User: The target is the carbon storage regulator from Pseudomonas: MPLSLTRRRGEEIRIRFPSDLTEEELQEIMRTGISVSVLDINNRQAQLSIAAPQSVSIVRAELLEQ

The starting design is an antibody Fv: VH: QVQLVQSGAEVKKPGSSVKVSCKASGGIVSYYTISWVRQAPGQGLEWMGWIISLLGLINYAQKFQGRVIITADESSNTAYMELNSLKSEDTAVYYCAKQNPALIAFLLGRTSRYEIIWGQGTMVTVSS VL: DIVLTQTPLSLPVSLGDQASISCRSSQSPLQFYGPPRVHWYLQKPGQSPKLLIYKVSNRASGVPDRFSGSGSGTDFTLKISRVEAEDLGVYFCSQTDVEDRVTFGAGTKLELK

Backbone model:
């Protein structure tokens, strides 16, 4: 369930709430929230774990640019 | 029950623009996601974009980026889709559709269902 | 952009038949996190589309239980257990990406033999 990903200094993770959330999905997000954990860190990058309800969209920000 | 009533059919020349209106009755247009979808004769559905004006959010399909302008006017309770630089392949029925975003329903103290209401469609014909 | 491939494009049936329509997505699960936002619509002749199924398997309000949706990954299916005359028309799948942008399949015409 948690998403694991690696980010260098200045790189973004984009977390979006879909425009078409259901009432139940919205309530789940409000209840559980979103957790970000550092799994590992070295001198060039951090490995992160993001736990969120499945209704939340999580993506590396550079994938949204043209 | 909210109804969406669209403007009437239009005949346009290539290179011109069209602005289709979508008036909400029985509700407030700024509270909705208003989507625009077109359908060329005998063909499938093609999404163009949407607006949630209360949240200041607008999204366009890549194909139409730069040619389409989607707006909403609260005083007239009407959403608009303007398509510029028309070509013959833009001949289609243009639909608006609305959804109630759960966040806005929550802020208004309302429940929401996952429902989509469509307007009746507006035929736009582009011919020389 | 996502490409949705519907099959078949035309589905002739007799009333009472079971019907099955497929929608296959080009969207890679590795590009983003979140459940499939795949929906099904029916457009009857001369009418605007209507939502049948949202987010893969949830029936919209007022949709009879003979309609069911299923699927995961890139493959999604709409089934009608017993086709009635009111079910005739063109069925479209759609998918919404992480940017809330929408793509439609080409449609499947459900028609009498």
């Amino acid at each position: 369930m948690p998403l694991s990903l690696t980010r260098r200094r200045g790189e973004e993770i984009r977390i979006r709430f879909p425009s078409d959330l259901t009432e139940e999905e919205l309530q789940e997000i409000m209840r559980t929230g979103i957790s970000v954990s550092v799994l590992d860190i070295n001198n060039r990058q951090a490995q992160l774990s993001i736990a969120a309800p499945q209704s939340v969209s999580i993506v590396r920000a550079e994938l949204l640019e043209q | 029950q909210v109804q969406l009533v669209q403007s009437g059919a239009e005949v346009k020349k290539p290179g011109s623009s069209v602005k289709v209106s979508c008036k909400a009755s029985g509700g407030i247009v700024s509270y909705y996601t208003i989507s625009w979808v077109r359908q060329a004769p005998g063909q499938g559905l093609e999404w163009m974009g949407w607006i949630i004006s209360l949240l200041g959010l607008i999204n366009y399909a890549q194909k139409f980026q730069g040619r389409v302008i989607i707006t909403a006017d609260e005083s007239s309770n009407t959403a608009y889709m303007e398509l510029n630089s028309l070509k013959s392949e833009d001949t289609a029925v243009y639909y608006c559709a609305k959804q109630n975003p759960a966040l806005i329903a929550f802020l208004l103290g309302r429940t929401s269902r996952y429902e989509i209401i469509w307007g009746q469609g507006t035929m736009v014909t582009v011919s020389s | 952009d996502i490409v949705l491939t519907q099959t078949p494009l035309s589905l002739p049936v007799s009333l009472g038949d079971q019907a099955s329509i497929s929608c296959r997505s080009s969207q890679s699960p590795l590009q983003f996190y979140g459940p499939p936002r795949v929906h099904w619509y029916l457009q009857k002749p001369g009418q605007s589309p209507k939502l049948l199924i949202y987010k893969v398997s949830n029936r919209a309000s007022g949709v009879p239980d003979r309609f069911s949706g299923s699927g995961s990954g890139t493959d999604f299916t709409l089934k009608i257990s017993r086709v009635e005359a009111e079910d005739l028309g063109v069925y479209f799948c759609s998918q919404t990406d992480v940017e809330d942008r929408v793509t439609f399949g080409a449609g499947t015409k459900l028609e009498l033999k």

How does it sit on the target?

Reply: All structures and outcomes here are computed predictions, not measurements. H: and L: mark the binder's heavy and light chains, each numbered sequentially; unprefixed residues are the target's.

Polar contacts gather around Asp20, which forms a salt bridge with L:Arg37 and a hydrogen bond with H:Tyr114. L:Lys55 pairs with Glu25, while L:Asp100 and H:Trp50 meet Ser19. H:Phe106 in CDR-H3 covers Leu26 and Met30, and CDR-L1 lays L:Phe32 and L:Tyr33 against strand residues Val59 and Ile58. Each mutant is compared with the template, the best design so far.

User: What does L:p.Arg37Lys + L:p.Lys55His do? Besides their salt bridges, L:Arg37 touches Pro18 and L:Lys55 hydrogen-bonds to the Asp20 backbone.

Reply: This mutant ranks lower and is dropped. No reliable pose emerges. Lysine lacks arginine's broad hydrogen-bonding group and histidine is mostly neutral, so either substitution could weaken pairing with this acidic patch.

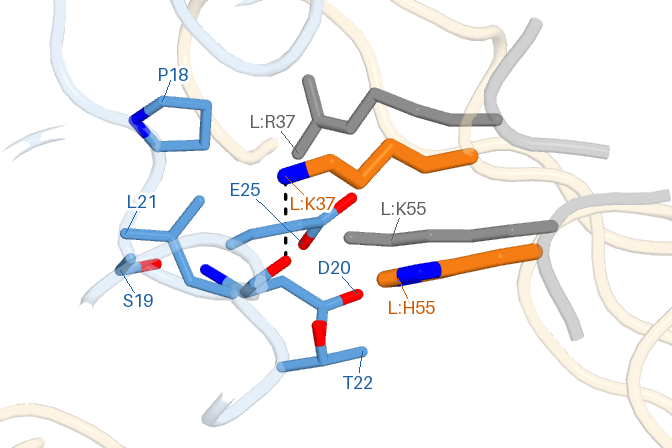
L:p.Arg37Lys + L:p.Lys55His near Pro18, Asp20 and Glu25, with old side chains gray, new ones orange and target residues blue. Only one of the repeated predictions is pictured each time, with dashes for its possible hydrogen bonds; the discussion ignores those that don't recur across predictions.

User: L:Val98 in CDR-L3 touches Ser57 and makes a backbone hydrogen bond to Arg16. What about L:p.Val98Trp?

Reply: It ranks about the same, so valine stays. Tryptophan keeps both contacts and reaches Arg14, Ile15, Val59 and Leu64, while L:Glu99 loses Leu64. The bulk apparently fits without net benefit.

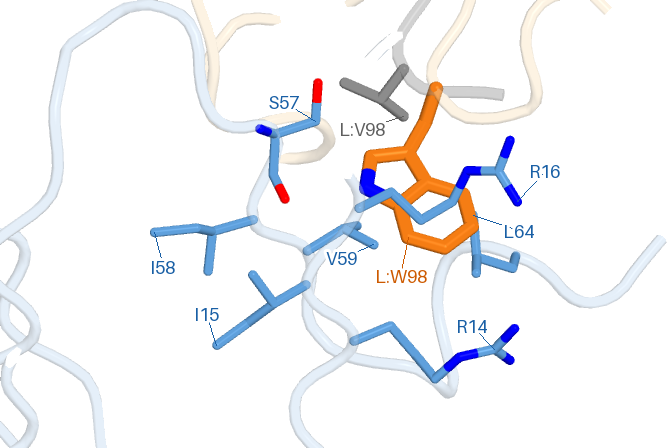
L:p.Val98Trp among Arg14, Arg16, Ser57, Val59 and Leu64.

User: And L:p.Tyr33Ile? The tyrosine rests on Leu3 and Ile58, hydrogen-bonds to the Met1 backbone, and pairs backbones with Ile58.

Reply: The ranking hardly moves, and tyrosine is retained. Isoleucine keeps only the Leu3 contact. The contacts do not explain why those losses cost so little.

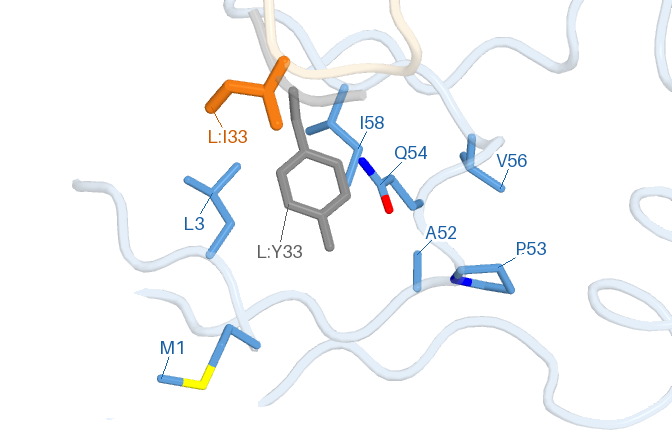
L:p.Tyr33Ile beside Met1, Leu3 and Ile58.

User: L:Asp100 in CDR-L3 touches Pro18 and Ser19 and bonds to the Ser19 backbone, but lies near the like-charged Asp20. How does L:p.Asp100Thr fare?

Reply: It ranks far lower, so aspartate stays. The new contacts are too uncertain to describe. The carboxylate's hydrogen bonding to this target loop probably outweighs any repulsion from Asp20.

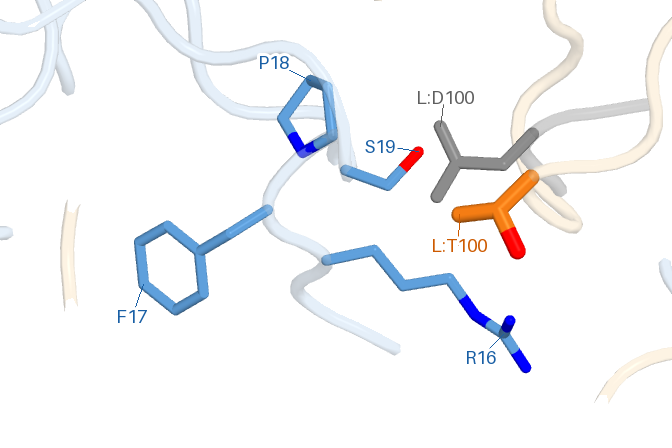
L:p.Asp100Thr next to Arg16, Pro18 and Ser19.

User: H:Ala102 in CDR-H3 only grazes Leu21, Thr22, Glu23 and Leu26. What happens with H:p.Ala102Asp?

Reply: The mutant ranks lower and is set aside. Its placement is unreliable, but a negative charge would plausibly be unwelcome between acidic Glu23 and nonpolar Leu26.

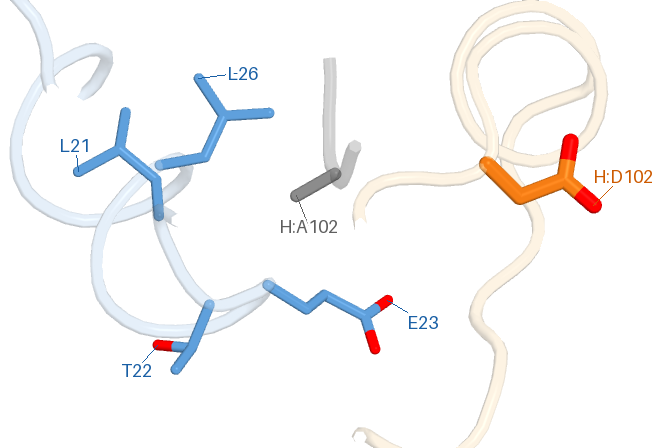
H:p.Ala102Asp laid onto the template's pose, near Leu21, Thr22, Glu23 and Leu26.

User: What about H:p.Ala102Phe + L:p.Tyr33Phe, changing that alanine near Leu26 and the tyrosine that bonds to Met1?

Reply: Together they rank far lower, and neither is kept. There is no dependable pose. A large ring may crowd the alanine's site, while the other substitution removes a hydroxyl. Since isoleucine is tolerated at L:33, crowding seems likelier, though the pair cannot establish that.

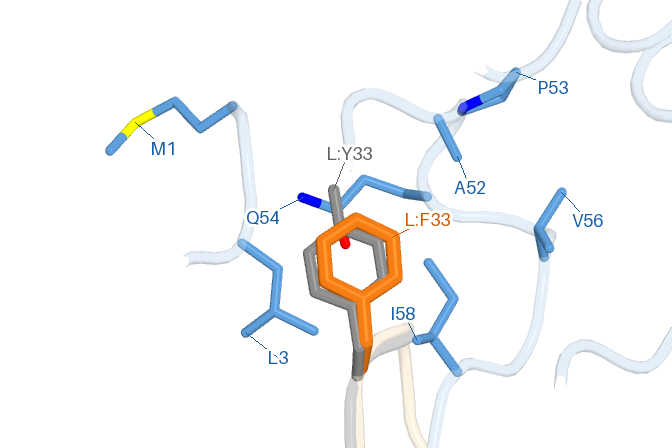
L:p.Tyr33Phe with Met1, Leu3, Ala52 and Ile58.

User: H:Thr111 in CDR-H3 brushes Glu23, and L:Lys55 in CDR-L2 holds Glu25 and the Asp20 backbone. How does H:p.Thr111Ala + L:p.Lys55Phe compare?

Reply: It ranks far lower, leaving the template unchanged. The binder cannot be placed with confidence. Phenylalanine can make neither of lysine's polar interactions, a plausible cause, although losing the threonine may contribute.

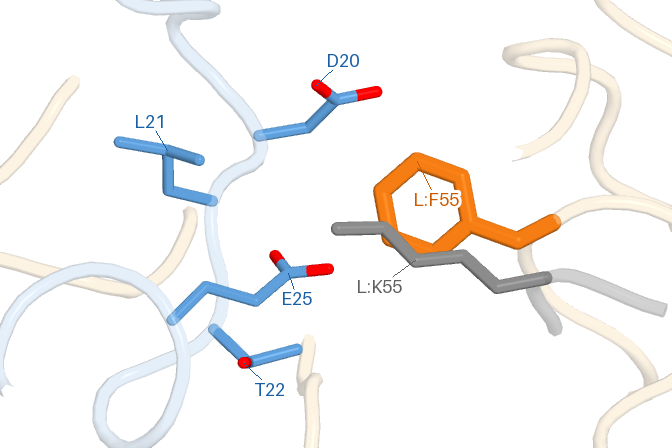
L:p.Lys55Phe near Asp20, Thr22 and Glu25.

User: And L:p.Gly34Lys + L:p.Val98Ala? The CDR-L1 glycine skims Gln54 and Val56, and the valine meets Arg16 and Ser57.

Reply: This pair ranks lower and is discarded. Without a trustworthy pose, the cause stays open: lysine may crowd or reshape a loop that relies on glycine, and alanine offers Ser57 less surface.

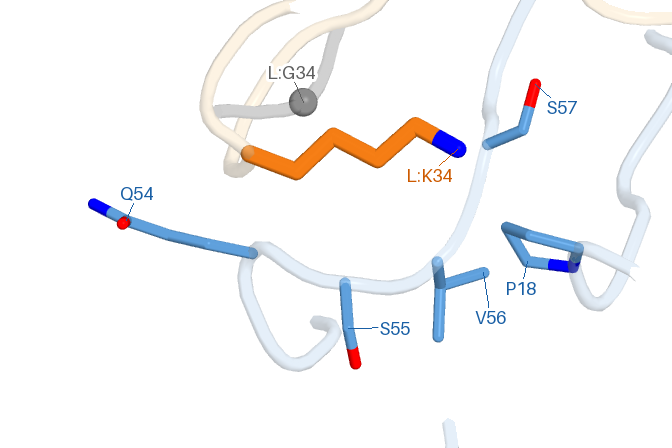
L:p.Gly34Lys beside Gln54, Ser55 and Val56.

User: Next door, L:Pro35 lies against Gln54 and Ser55. What does L:p.Pro35Ser do?

Reply: It ranks higher and becomes the template. Serine still touches Gln54 and now hydrogen-bonds to its backbone through both main chain and side chain. Proline has neither a backbone NH nor a hydroxyl, so supplying donors to this target loop probably explains the gain.

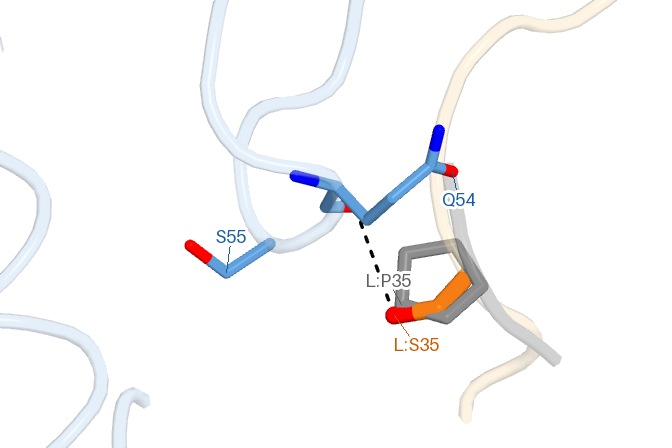
L:p.Pro35Ser with Gln54 and Ser55.

User: In this template, H:Thr111 rests against Glu23. What about H:p.Thr111Arg?

Reply: The mutant ranks higher, so arginine is carried forward with L:Ser35. It keeps the contact and adds a salt bridge to Glu23. A long, positive side chain appears well suited to this acidic helix residue.

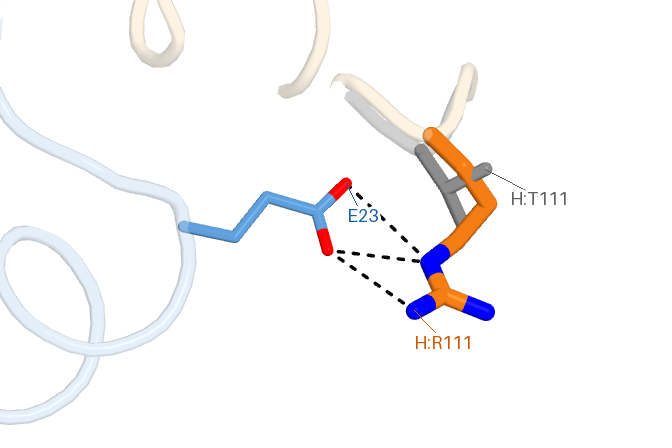
H:p.Thr111Arg beside Glu23.

User: L:Ser35 and H:Arg111 touch the target, whereas H:Leu55 in CDR-H2 has no consistent contact. Does H:p.Leu55Phe matter?

Reply: It ranks about level with the template and is not adopted. Phenylalanine finds no lasting contact either, suggesting this position lies outside the interface.

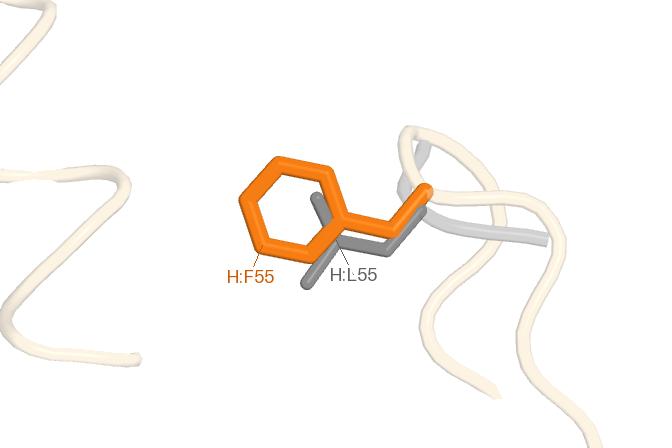
H:p.Leu55Phe, with no target residue close enough to draw.

User: H:Phe106 covers Leu26 and Met30, while L:Glu99 touches Leu64 and now forms a salt bridge with Arg14. How does H:p.Phe106Tyr + L:p.Glu99Met fare?

Reply: The pair ranks higher, and both join the template. Tyrosine preserves the aromatic contact with Leu26 and Met30. Methionine gives up the salt bridge but lies against Arg16 as well as Leu64. Its flexible, nonpolar chain may suit leucine and arginine's hydrocarbon stem, but neither substitution can be credited alone.

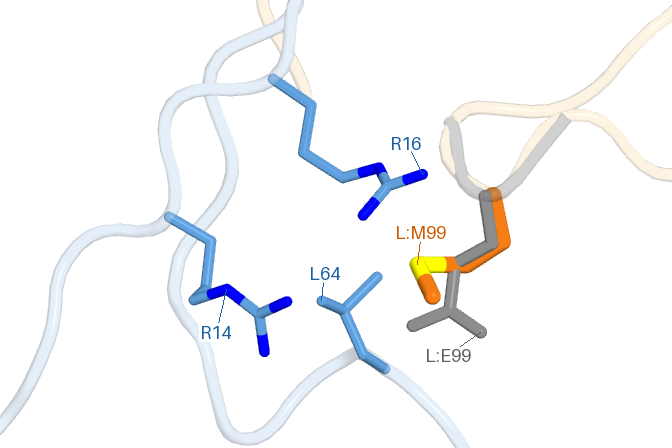
L:p.Glu99Met among Arg14, Arg16 and Leu64.

User: What about L:p.Arg101His? This CDR-L3 arginine has no stable partner on the target.

Reply: The ranking is essentially unchanged, and arginine stays. Histidine also lacks a partner. Elsewhere, H:Trp50 regains contact with Ser19 and L:Asp100 no longer sits close to Asp20, with no evident benefit.

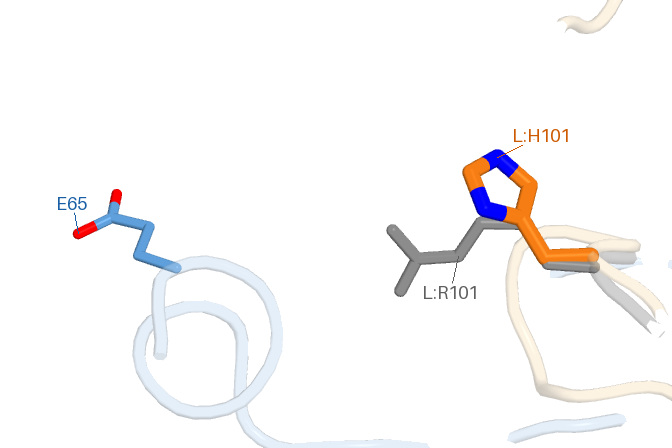
L:p.Arg101His with the target's Glu65.

User: H:Arg111 pairs with Glu23, and L:Asp100 now pairs with Arg16 and bonds to Ser19's side chain and backbone. What follows from H:p.Arg111Tyr + L:p.Asp100Ser?

Reply: It ranks far lower and is rejected. Both salt bridges vanish: tyrosine scarcely reaches Glu23, and serine keeps only the bond to the Ser19 backbone. H:Tyr114 and L:Lys55 also lose their hydrogen bonds to Asp20. H:Trp50 gains contact with Ser19, and H:Ala102 and H:Ala105 with Glu23, but this apparently cannot replace the polar network.

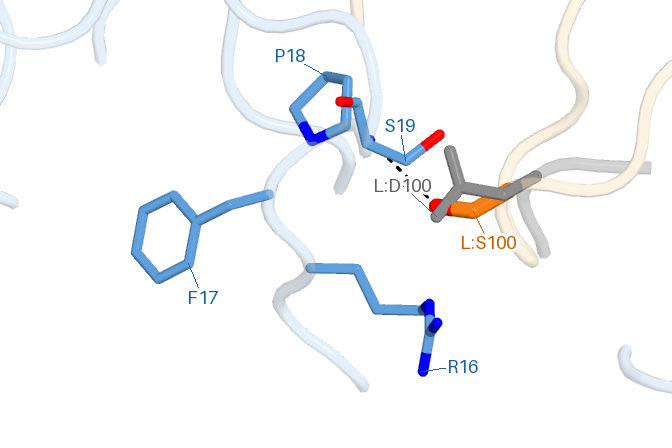
L:p.Asp100Ser near Arg16, Pro18 and Ser19.

User: H:Tyr114 in CDR-H3 hydrogen-bonds to Asp20 and leans on it and Thr22. What does H:p.Tyr114Met do?

Reply: Methionine ranks lower, so tyrosine remains. The new side chain only grazes those residues, although H:Trp50 picks up Ser19. Both the hydroxyl's bond and the ring's fit probably matter here.

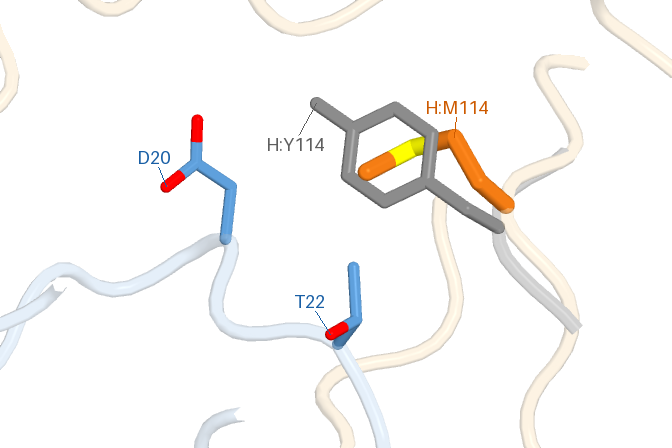
H:p.Tyr114Met beside Asp20 and Thr22.

User: And H:p.Ser112Gly, where the serine bonds to Glu23 through its own backbone?

Reply: That mutant ranks lower and is not kept. The backbone bond survives, but neighboring H:Arg111 no longer nestles against Glu23. Glycine may loosen the loop that positions the arginine.

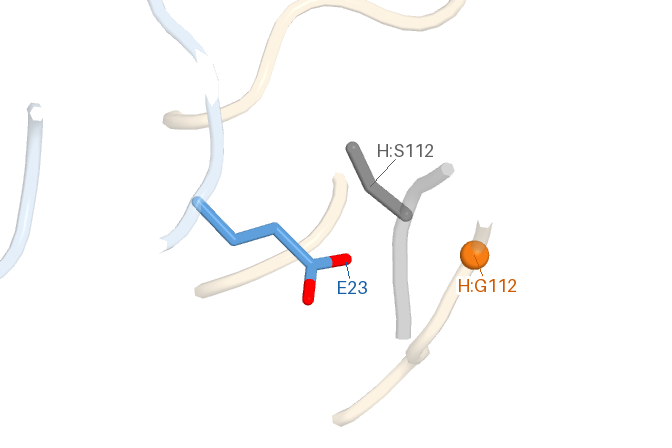
H:p.Ser112Gly next to Glu23.

User: H:Ala102 now sits against Leu26, and H:Tyr106 against Leu26 and Met30. How does H:p.Ala102Ser + H:p.Tyr106Ile compare?

Reply: It ranks far lower, and the template stands. Serine leaves Leu26 and just brushes Ser19. Isoleucine keeps Leu26 but trades Met30 for Thr22 and Glu23, and L:Asp100 is no longer near Asp20. Poorer coverage of the helix's nonpolar face is a likely cause, to which either substitution could contribute.

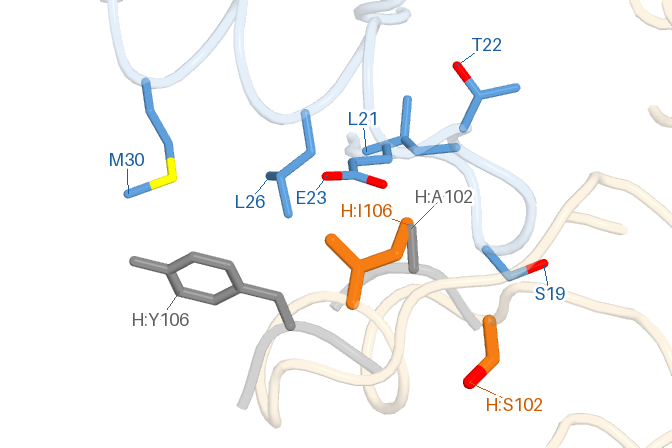
H:p.Ala102Ser + H:p.Tyr106Ile with Ser19, Thr22, Glu23, Leu26 and Met30.

User: Which design is best overall?

Reply: It carries H:p.Phe106Tyr + H:p.Thr111Arg + L:p.Pro35Ser + L:p.Glu99Met and ranks far higher than the start, though confidence in its predicted interface is moderate.

Its sequence is: VH: QVQLVQSGAEVKKPGSSVKVSCKASGGIVSYYTISWVRQAPGQGLEWMGWIISLLGLINYAQKFQGRVIITADESSNTAYMELNSLKSEDTAVYYCAKQNPALIAYLLGRRSRYEIIWGQGTMVTVSS VL: DIVLTQTPLSLPVSLGDQASISCRSSQSPLQFYGSPRVHWYLQKPGQSPKLLIYKVSNRASGVPDRFSGSGSGTDFTLKISRVEAEDLGVYFCSQTDVMDRVTFGAGTKLELK

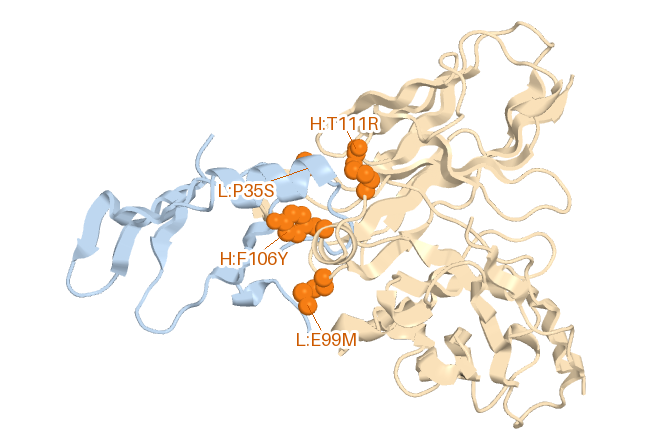
The final complex, with the target pale blue, the binder pale orange and side chains that differ from the start as orange spheres.

User: What does this target want from a binder?

Reply: The predictions favor charges matched to the stretch from Arg16 to Glu25: positive L:Arg37, L:Lys55 and H:Arg111 facing Asp20, Glu25 and Glu23, and negative L:Asp100 facing Arg16 and Ser19. They also favor hydrogen-bond donors, with H:Tyr114 at Asp20 and L:Ser35 at the Gln54 backbone.

For the nonpolar helix face of Leu26 and Met30, the preferred arrangement is a small alanine at H:102 and an aromatic ring at H:106. Methionine at L:99 fits against Arg16 and Leu64. The evidence for these positions, and for L:37 and L:55, comes mostly or wholly from paired substitutions.

The predictions argue against removing the charges at L:37, L:55, L:100 and H:111, putting a charged, polar or bulky residue at H:102, or introducing glycine at H:112. Extra bulk at L:98 and the substitutions at noncontacting H:55 and L:101 bring no predicted gain.